Tuning a nanobody against an acidic patch on a DUF4440 protein

The target was a DUF4440 domain-containing protein from Hypocreales: MGEPKKGTILARNKEGTLEASALLWRALTSDKPETFRKYVTKDAVLAEPDRRVYSPKTEPTLDEYIEDDYEPWTAYKIHGEPEFVEIDMMASALTYRVTAWKLKGGEMVATEGWCSSVFRQGPGGDWRCCCHHMAKI

The starting binder was a 116-residue nanobody: EVQLVESGGGLVQAGGSLGLSCSASGLLVSLAGMGWYRQAPGKQREFVARISKRGYLFYADTVKGRFTISRDNAKNTVYLQMNSLKPEDTAVYYCSSRLPNGPRYWGQGTLVTVSS

Computed backbone of the complex, before any changes:
Amino acid sequence: MGEPKKGTILARNKEGTLEASALLWRALTSDKPETFRKYVTKDAVLAEPDRRVYSPKTEPTLDEYIEDDYEPWTAYKIHGEPEFVEIDMMASALTYRVTAWKLKGGEMVATEGWCSSVFRQGPGGDWRCCCHHMAKI
Amino acid sequence: EVQLVESGGGLVQAGGSLGLSCSASGLLVSLAGMGWYRQAPGKQREFVARISKRGYLFYADTVKGRFTISRDNAKNTVYLQMNSLKPEDTAVYYCSSRLPNGPRYWGQGTLVTVSS
């Protein structure tokens, strides 16, 4: 399936999804929890490269993890075009390869991974991440 | 060894105010996520308020605007100021702490009863 025809609902939803992915990565690179809550749904599930999963039902909760434990990525690079999947009119997914860096002990440490990010359209027409998994290569 | 000791619970009339304290030992409240939870009879423990390690404040919708969480790093103590109390606020209130990537600790609880 090639690029959606310009001006269609599918093309508009793909654009919204790609924008939401960029905003998700703004949140993942931010040291401010309010940025995360802005672009990620309240019921979201986050699976980290360290093989831990965080959600409203986990211990710690996702909110606690983001507030107290989370160390933001310093930089990232998405490789190539993300693979887009329309799930339905108001839900979508992207799969992509990423390199992300963290500053550890004064050194920039790279993590290579595959990401799947799932997005849901809210009542106002905005797309927000409701599931994000980064699997380390 | 981490210990959290709540105090300040008691009986109060609806519309009144009450201040709770949580004195911590075995950790520094300035380095932990600190919070208040409550449990009414026959109900699950629920979140009330949290102050993050970095000082961000969070409140359950049911208490927003009426309750204030704060901490005093010099006294190693966390507070919950409860105003405009309602009978629905009746519960045992628990202090909670969690160091980054560490386990959660709980106090013994302090009973707050709000009468009509």

The site on the target was strongly acidic. Its helices supplied Asp63, Glu64, Glu67, Asp68 and Asp69 along with Arg37, and its loops added Lys42, Glu59, Pro60, Thr61 and Glu71. The nanobody faced it with its CDR2 and CDR3 loops. Numbering here is sequential along each chain and follows no antibody scheme.

Each step altered the best design so far, called the reference, and was compared with it. All structures and outcomes were computed predictions, and none was measured in a laboratory.

Step 1 was R50K+F58I, in CDR2. The binder's Arg50 had formed a salt bridge with target Glu67 and lain against Glu64, while Phe58 had rested on target Arg37 and Glu67. Predicted affinity fell. The variant could not be placed reliably on the target, so its contacts were unknown. Lysine's shorter reach or the loss of the aromatic ring may have been responsible.

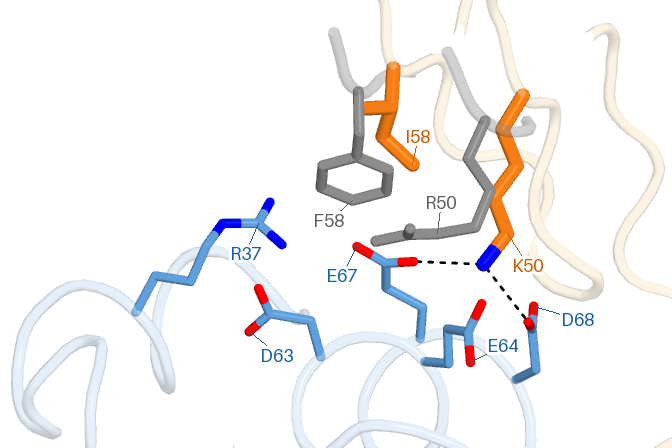
R50K+F58I near target Arg37, Glu64 and Glu67, with old side chains gray, new ones orange and target residues blue. In every panel, a dashed line is a polar contact in that particular model; the text counts only contacts that most of the models share.

Step 2 made a single change in CDR3, R98A. Arg98 had leaned on target Pro60 and paired its charge with Asp69. The variant was predicted to bind far more weakly, and no dependable binding geometry emerged. Alanine removed both a positive charge and a long side chain, which suggested that the arginine anchored CDR3 among the target's carboxylates.

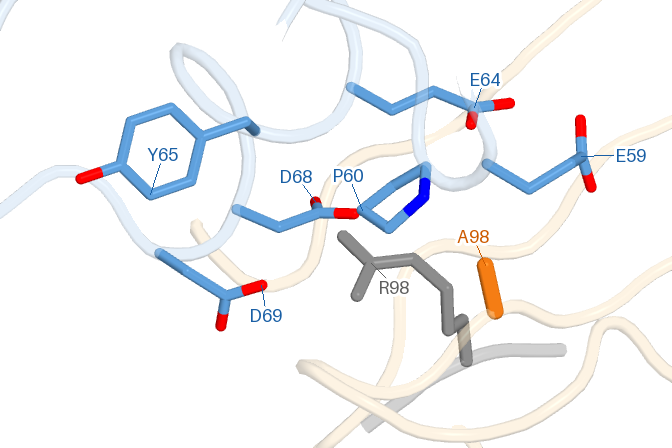
R98A beside target Pro60, Glu64 and Asp69.

Step 3 combined L99A+N101Y. Leu99 had only grazed target Asp69, whereas Asn101 had sat against it and hydrogen-bonded to it through the binder's backbone. Predicted affinity stayed about level, and the reference was retained. Ala99 made no lasting contact. Tyr101 kept the backbone bond and lay against target Arg52, Tyr65 and Asp69, but this wider contact brought the pair no evident benefit.

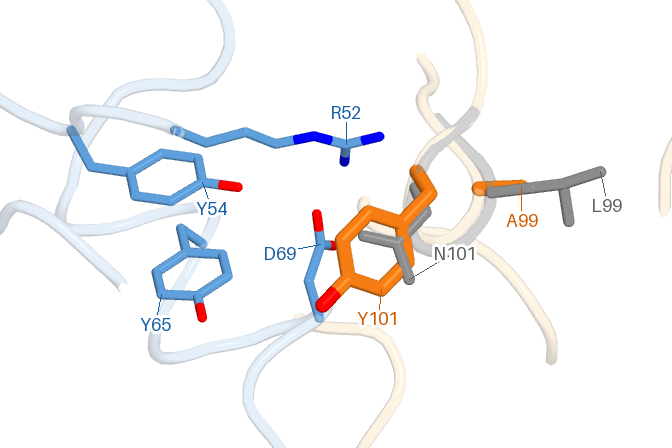
L99A+N101Y with target Arg52, Tyr54, Tyr65 and Asp69.

Step 4, R98N+N101K, replaced residues that had both contacted target Asp69, Arg98 by a salt bridge and Asn101 by a backbone hydrogen bond. The modelled interface deteriorated sharply, leaving the binder's position uncertain. Given step 2, the loss of Arg98 was probably enough to explain this, since asparagine is short and neutral.

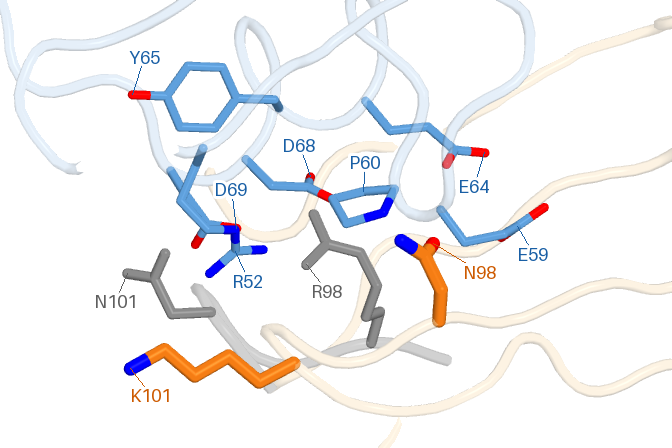
R98N+N101K among target Arg52, Pro60, Glu64 and Asp69.

Step 5 was R50E+R98L. These arginines had formed salt bridges with target Glu67 and Asp69, respectively. The modelled interaction got much weaker, and there was no trustworthy complex to inspect. Glutamate was probably repelled by the acidic helix and leucine could not form an ion pair, although their separate costs were unknown.

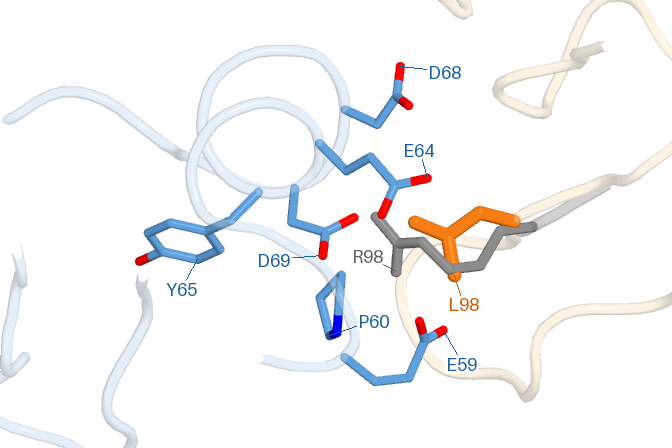
R98L, overlaid on the reference's pose, near target Pro60, Glu64 and Asp69.

Step 6 paired F58Y+R98K. Phe58 had touched target Arg37 and Glu67, and Arg98 had touched Pro60 and Asp69. Predicted affinity fell steeply, and the variant found no well-defined placement. Lysine preserved the charge, so position 98 may have needed the reach and flat, hydrogen-bonding guanidinium group of arginine. An effect of the new tyrosine could not be excluded.

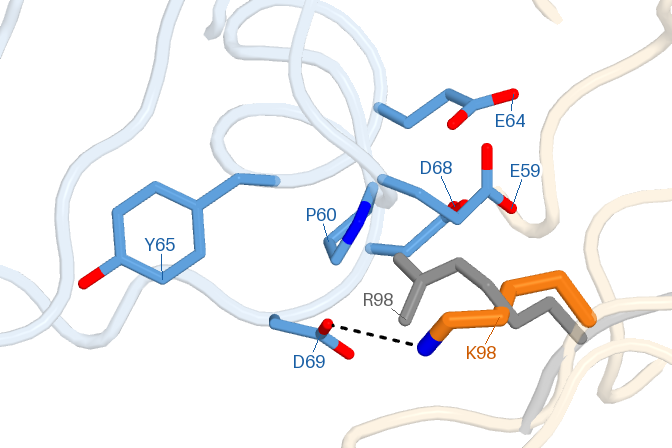
R98K with target Glu59, Pro60, Glu64 and Asp69.

Step 7 introduced R54P into CDR2, where Arg54 had hydrogen-bonded to the backbone of target Asp31. This design was predicted to bind more weakly. Pro54 merely brushed target Glu67 and Asp68, although the binder's Arg98 gained a hydrogen bond to the backbone of Glu64. The cost may have come from the lost Asp31 bond or from the restriction that proline's ring places on a loop.

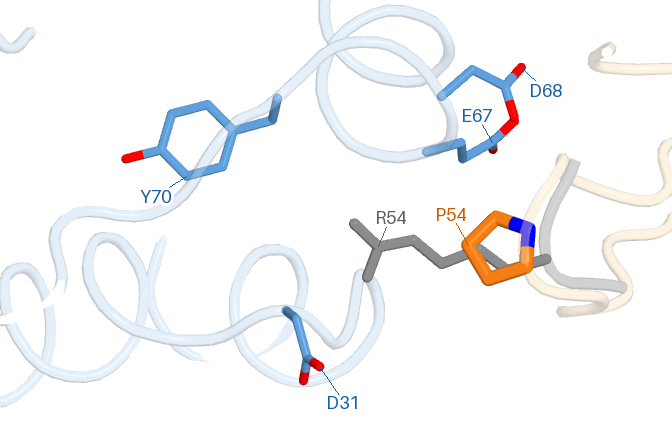
R54P near target Asp31, Glu67, Asp68 and Tyr70.

Step 8 was S52Y, at a CDR2 serine that had made only glancing contact with target Glu67 and Asp68. The modelled interface improved, and the variant became the reference. Tyr52 spread across target Asp63, Glu64, Glu67 and Asp68, so the ring probably filled space against the helix that serine had left open. Other contacts shifted too. The binder's Arg50 and Arg98 gained salt bridges with target Glu64, and its Tyr56 settled against target Arg37, while Phe58 lost its hold on Arg37 and Glu67.

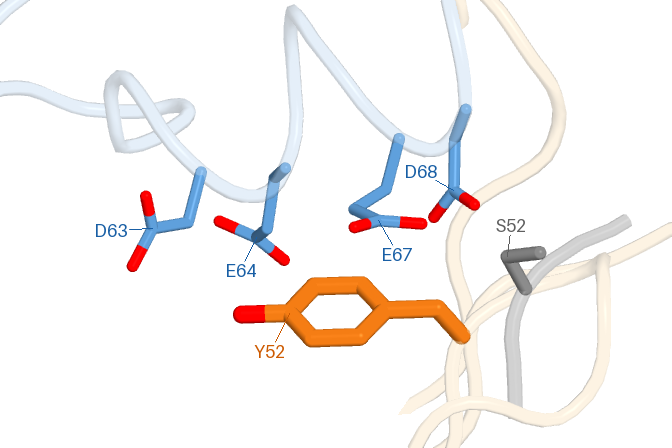
S52Y beside target Asp63, Glu64, Glu67 and Asp68.

Step 9 applied G33P+R98S to this reference. Gly33, in CDR1, had scarcely reached target Asp68, while Arg98 had lain on Pro60 and bridged to Glu64 and Asp69. The result was a large fall in predicted affinity, with no reliable arrangement of the chains. Serine could not replace the arginine's ion pairs, which was the likely cause, and any cost of the proline remained hidden.

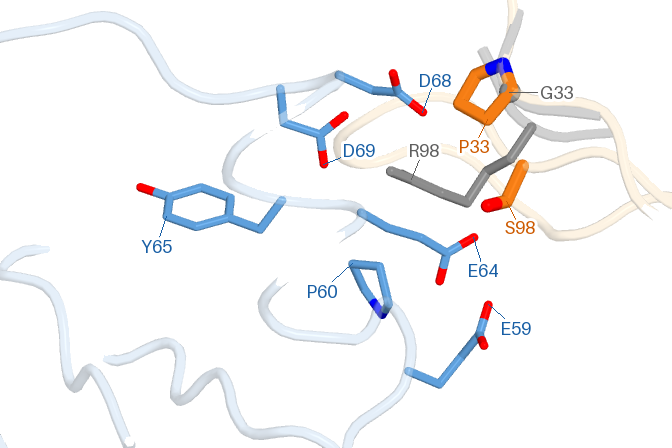
G33P+R98S, superimposed on the reference's pose, with target Pro60, Glu64, Asp68 and Asp69.

Step 10 was K53R. The binder's Lys53 had rested against target Asp68, with hydrogen bonds involving the backbone of each residue. The modelled interaction was essentially unchanged, so lysine stayed. Arg53 reproduced the same contacts, suggesting that either long, positive side chain suited this position.

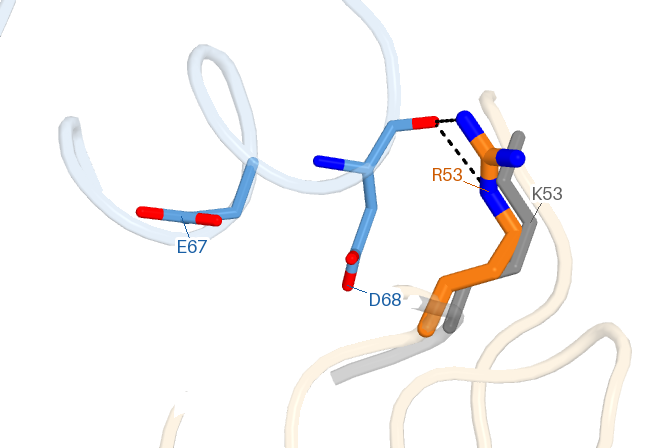
K53R next to target Glu67 and Asp68.

Step 11 made N101K alone, at the asparagine that had touched target Asp69 and bonded to it through the main chain. Predicted affinity hardly moved, and the change was not kept. Lys101 preserved those contacts and added a salt bridge with target Glu71. That ion pair may have only repaid the cost of displacing water and ordering a flexible side chain. The result also supported attributing the fall in step 4 mainly to R98N.

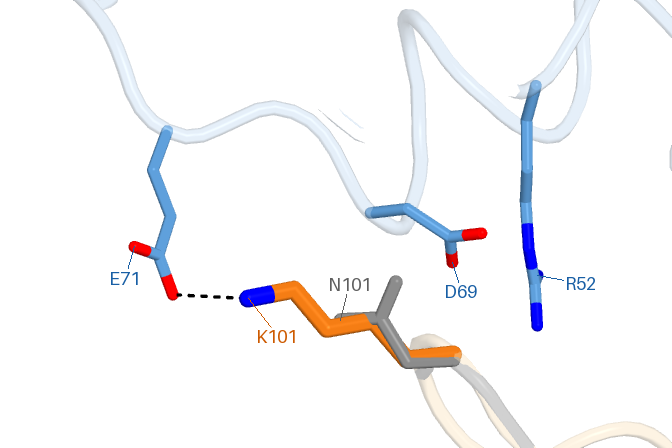
N101K with target Arg52, Asp69 and Glu71.

Step 12 combined Y52G+R98I. Tyr52 had covered target Asp63, Glu64, Glu67 and Asp68, and Arg98 had engaged Pro60, Glu64 and Asp69. The modelled interface deteriorated severely, and no contacts could be assigned with confidence. Glycine offered no side chain and isoleucine no charge, so both loops probably lost their grip.

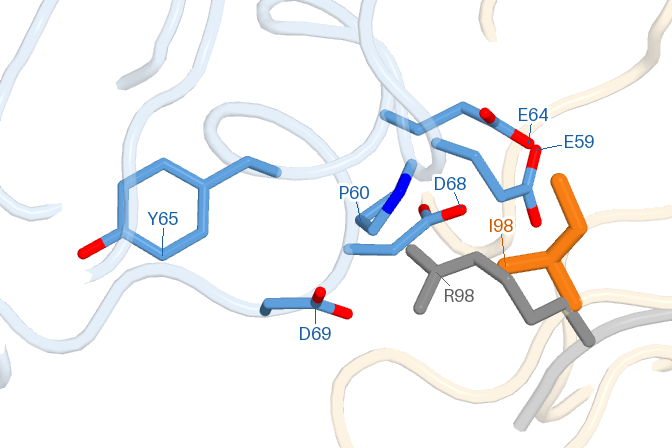
R98I, placed on the reference's pose, near target Pro60, Glu64 and Asp69.

Step 13 was K53H+R104A. Lys53 had contacted target Asp68, and Arg104, in CDR3, had formed salt bridges with target Glu59 and Glu64. The variant was predicted to bind much more weakly, and its orientation was unresolved. Histidine is mostly uncharged at neutral pH, so both changes probably reduced attraction to the acidic site. Neither was tested alone.

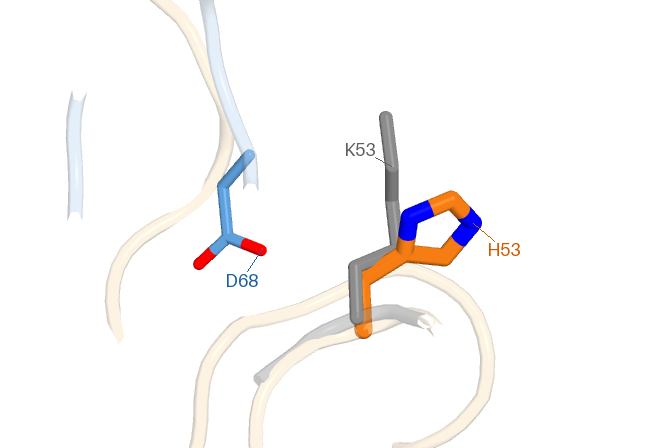
K53H, overlaid on the reference's pose, beside target Asp68.

Step 14 brought in F58N+N101H. Phe58 no longer had a consistent partner on the target, and Asn101 still lay against Asp69. Predicted affinity rose, and both changes joined Tyr52 in the reference. Asn58 lightly touched target Asp63. His101 kept the existing Asp69 contacts and added a hydrogen bond to that residue's backbone, while the binder's Lys53 stopped resting against target Asp68. The new bond may have helped, as may the replacement of an idle hydrophobic ring with a polar group, but the effects could not be separated.

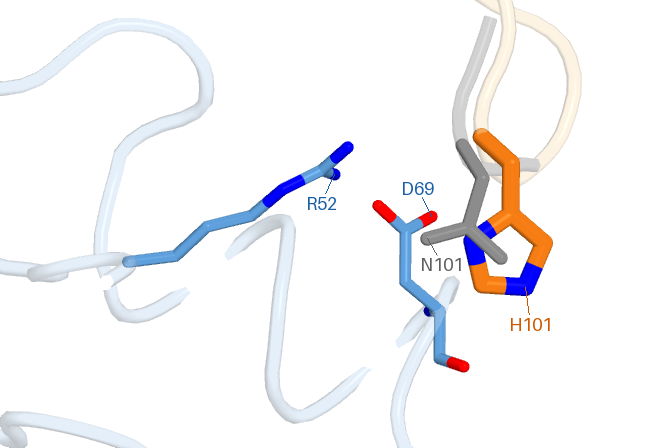
N101H near target Arg52 and Asp69.

Step 15 was Y52K+H101I. Tyr52 had lain along the acidic helix and hydrogen-bonded to target Asp63, and His101 had bonded to target Asp69. The modelled interaction became far weaker, with no credible bound structure. Positive charge was perhaps no substitute for the broad ring at position 52, although the branched, nonpolar isoleucine could also have disturbed CDR3.

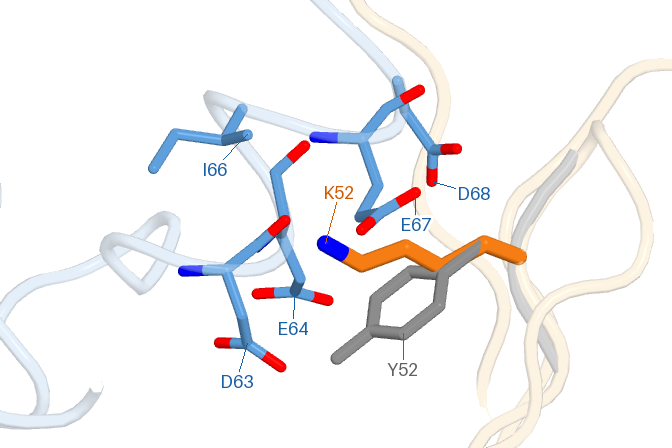
Y52K, superimposed on the reference's pose, with target Asp63, Glu64, Glu67 and Asp68.

Step 16 paired R54G+H101K. Arg54 had bonded to the backbone of target Asp31 and touched Pro33, while His101 had engaged Asp69. The variant was predicted to bind more tightly and became the reference. Gly54 had no persistent target contact. Lys101 kept the backbone bond to target Asp69 and formed a salt bridge with Glu71, and the binder's Lys53 again rested against target Asp68. The Asp31 bond was thus dispensable here, which made proline's rigidity the likelier problem in step 7. Glycine may have let CDR2 settle, particularly as lysine at 101 had earlier been neutral, but neither change was isolated in this background.

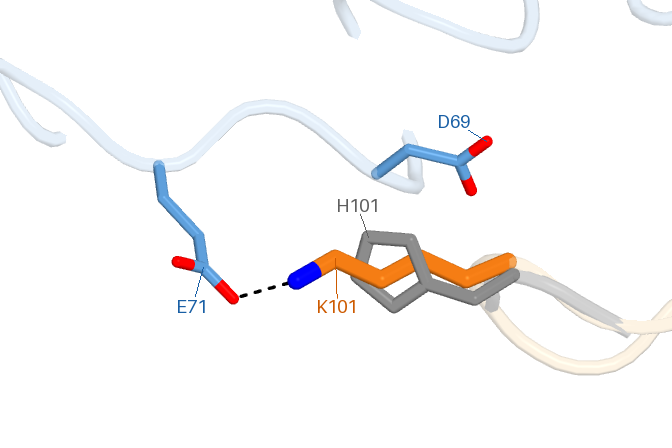
H101K beside target Asp69 and Glu71.

The best design overall carried S52Y+R54G+F58N+N101K, had a confidently modelled interface and was predicted to bind far more tightly than the starting nanobody. Its sequence was: EVQLVESGGGLVQAGGSLGLSCSASGLLVSLAGMGWYRQAPGKQREFVARIYKGGYLNYADTVKGRFTISRDNAKNTVYLQMNSLKPEDTAVYYCSSRLPKGPRYWGQGTLVTVSS

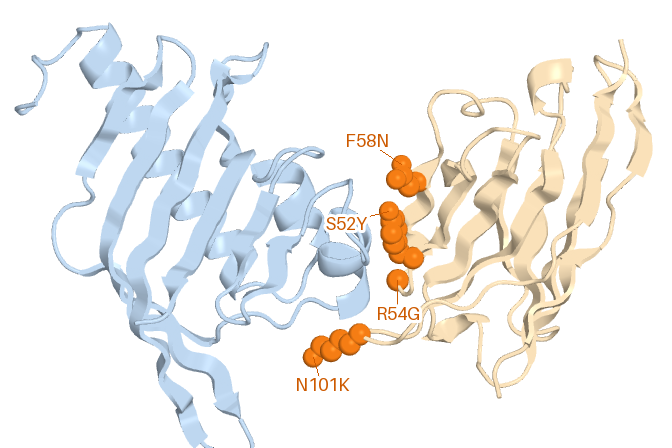
The final complex, with the target pale blue, the binder pale orange and the side chains that differ from the start as orange spheres.

The predictions favored a binder that met this acidic surface with long, positive side chains. The clearest case was Arg98, against target Pro60 and Asp69, since every variant lacking it was predicted to bind far more weakly, even one with lysine there. In the final model the binder's Arg50 also paired with target Asp63 and Glu64, Arg104 with target Glu59 and Glu64, and Lys53, for which arginine served about as well, contacted target Asp68. Aromatic surface completed the interface. Tyrosine at binder position 52, across the acidic helix, was the only change that raised predicted affinity when tested alone, and Tyr56 lay against target Arg37 and Glu67.

Binder position 101 was more permissive, because its backbone bond to target Asp69 survived with asparagine, tyrosine, histidine or lysine. Glycine at 54 and asparagine at 58 were favored, though each only as part of a pair. The predictions argued against replacing Arg98 or putting proline at 54 and, on the less direct evidence of combined changes, against removing the ring at 52 or stripping positive charge from positions 50, 53 and 104.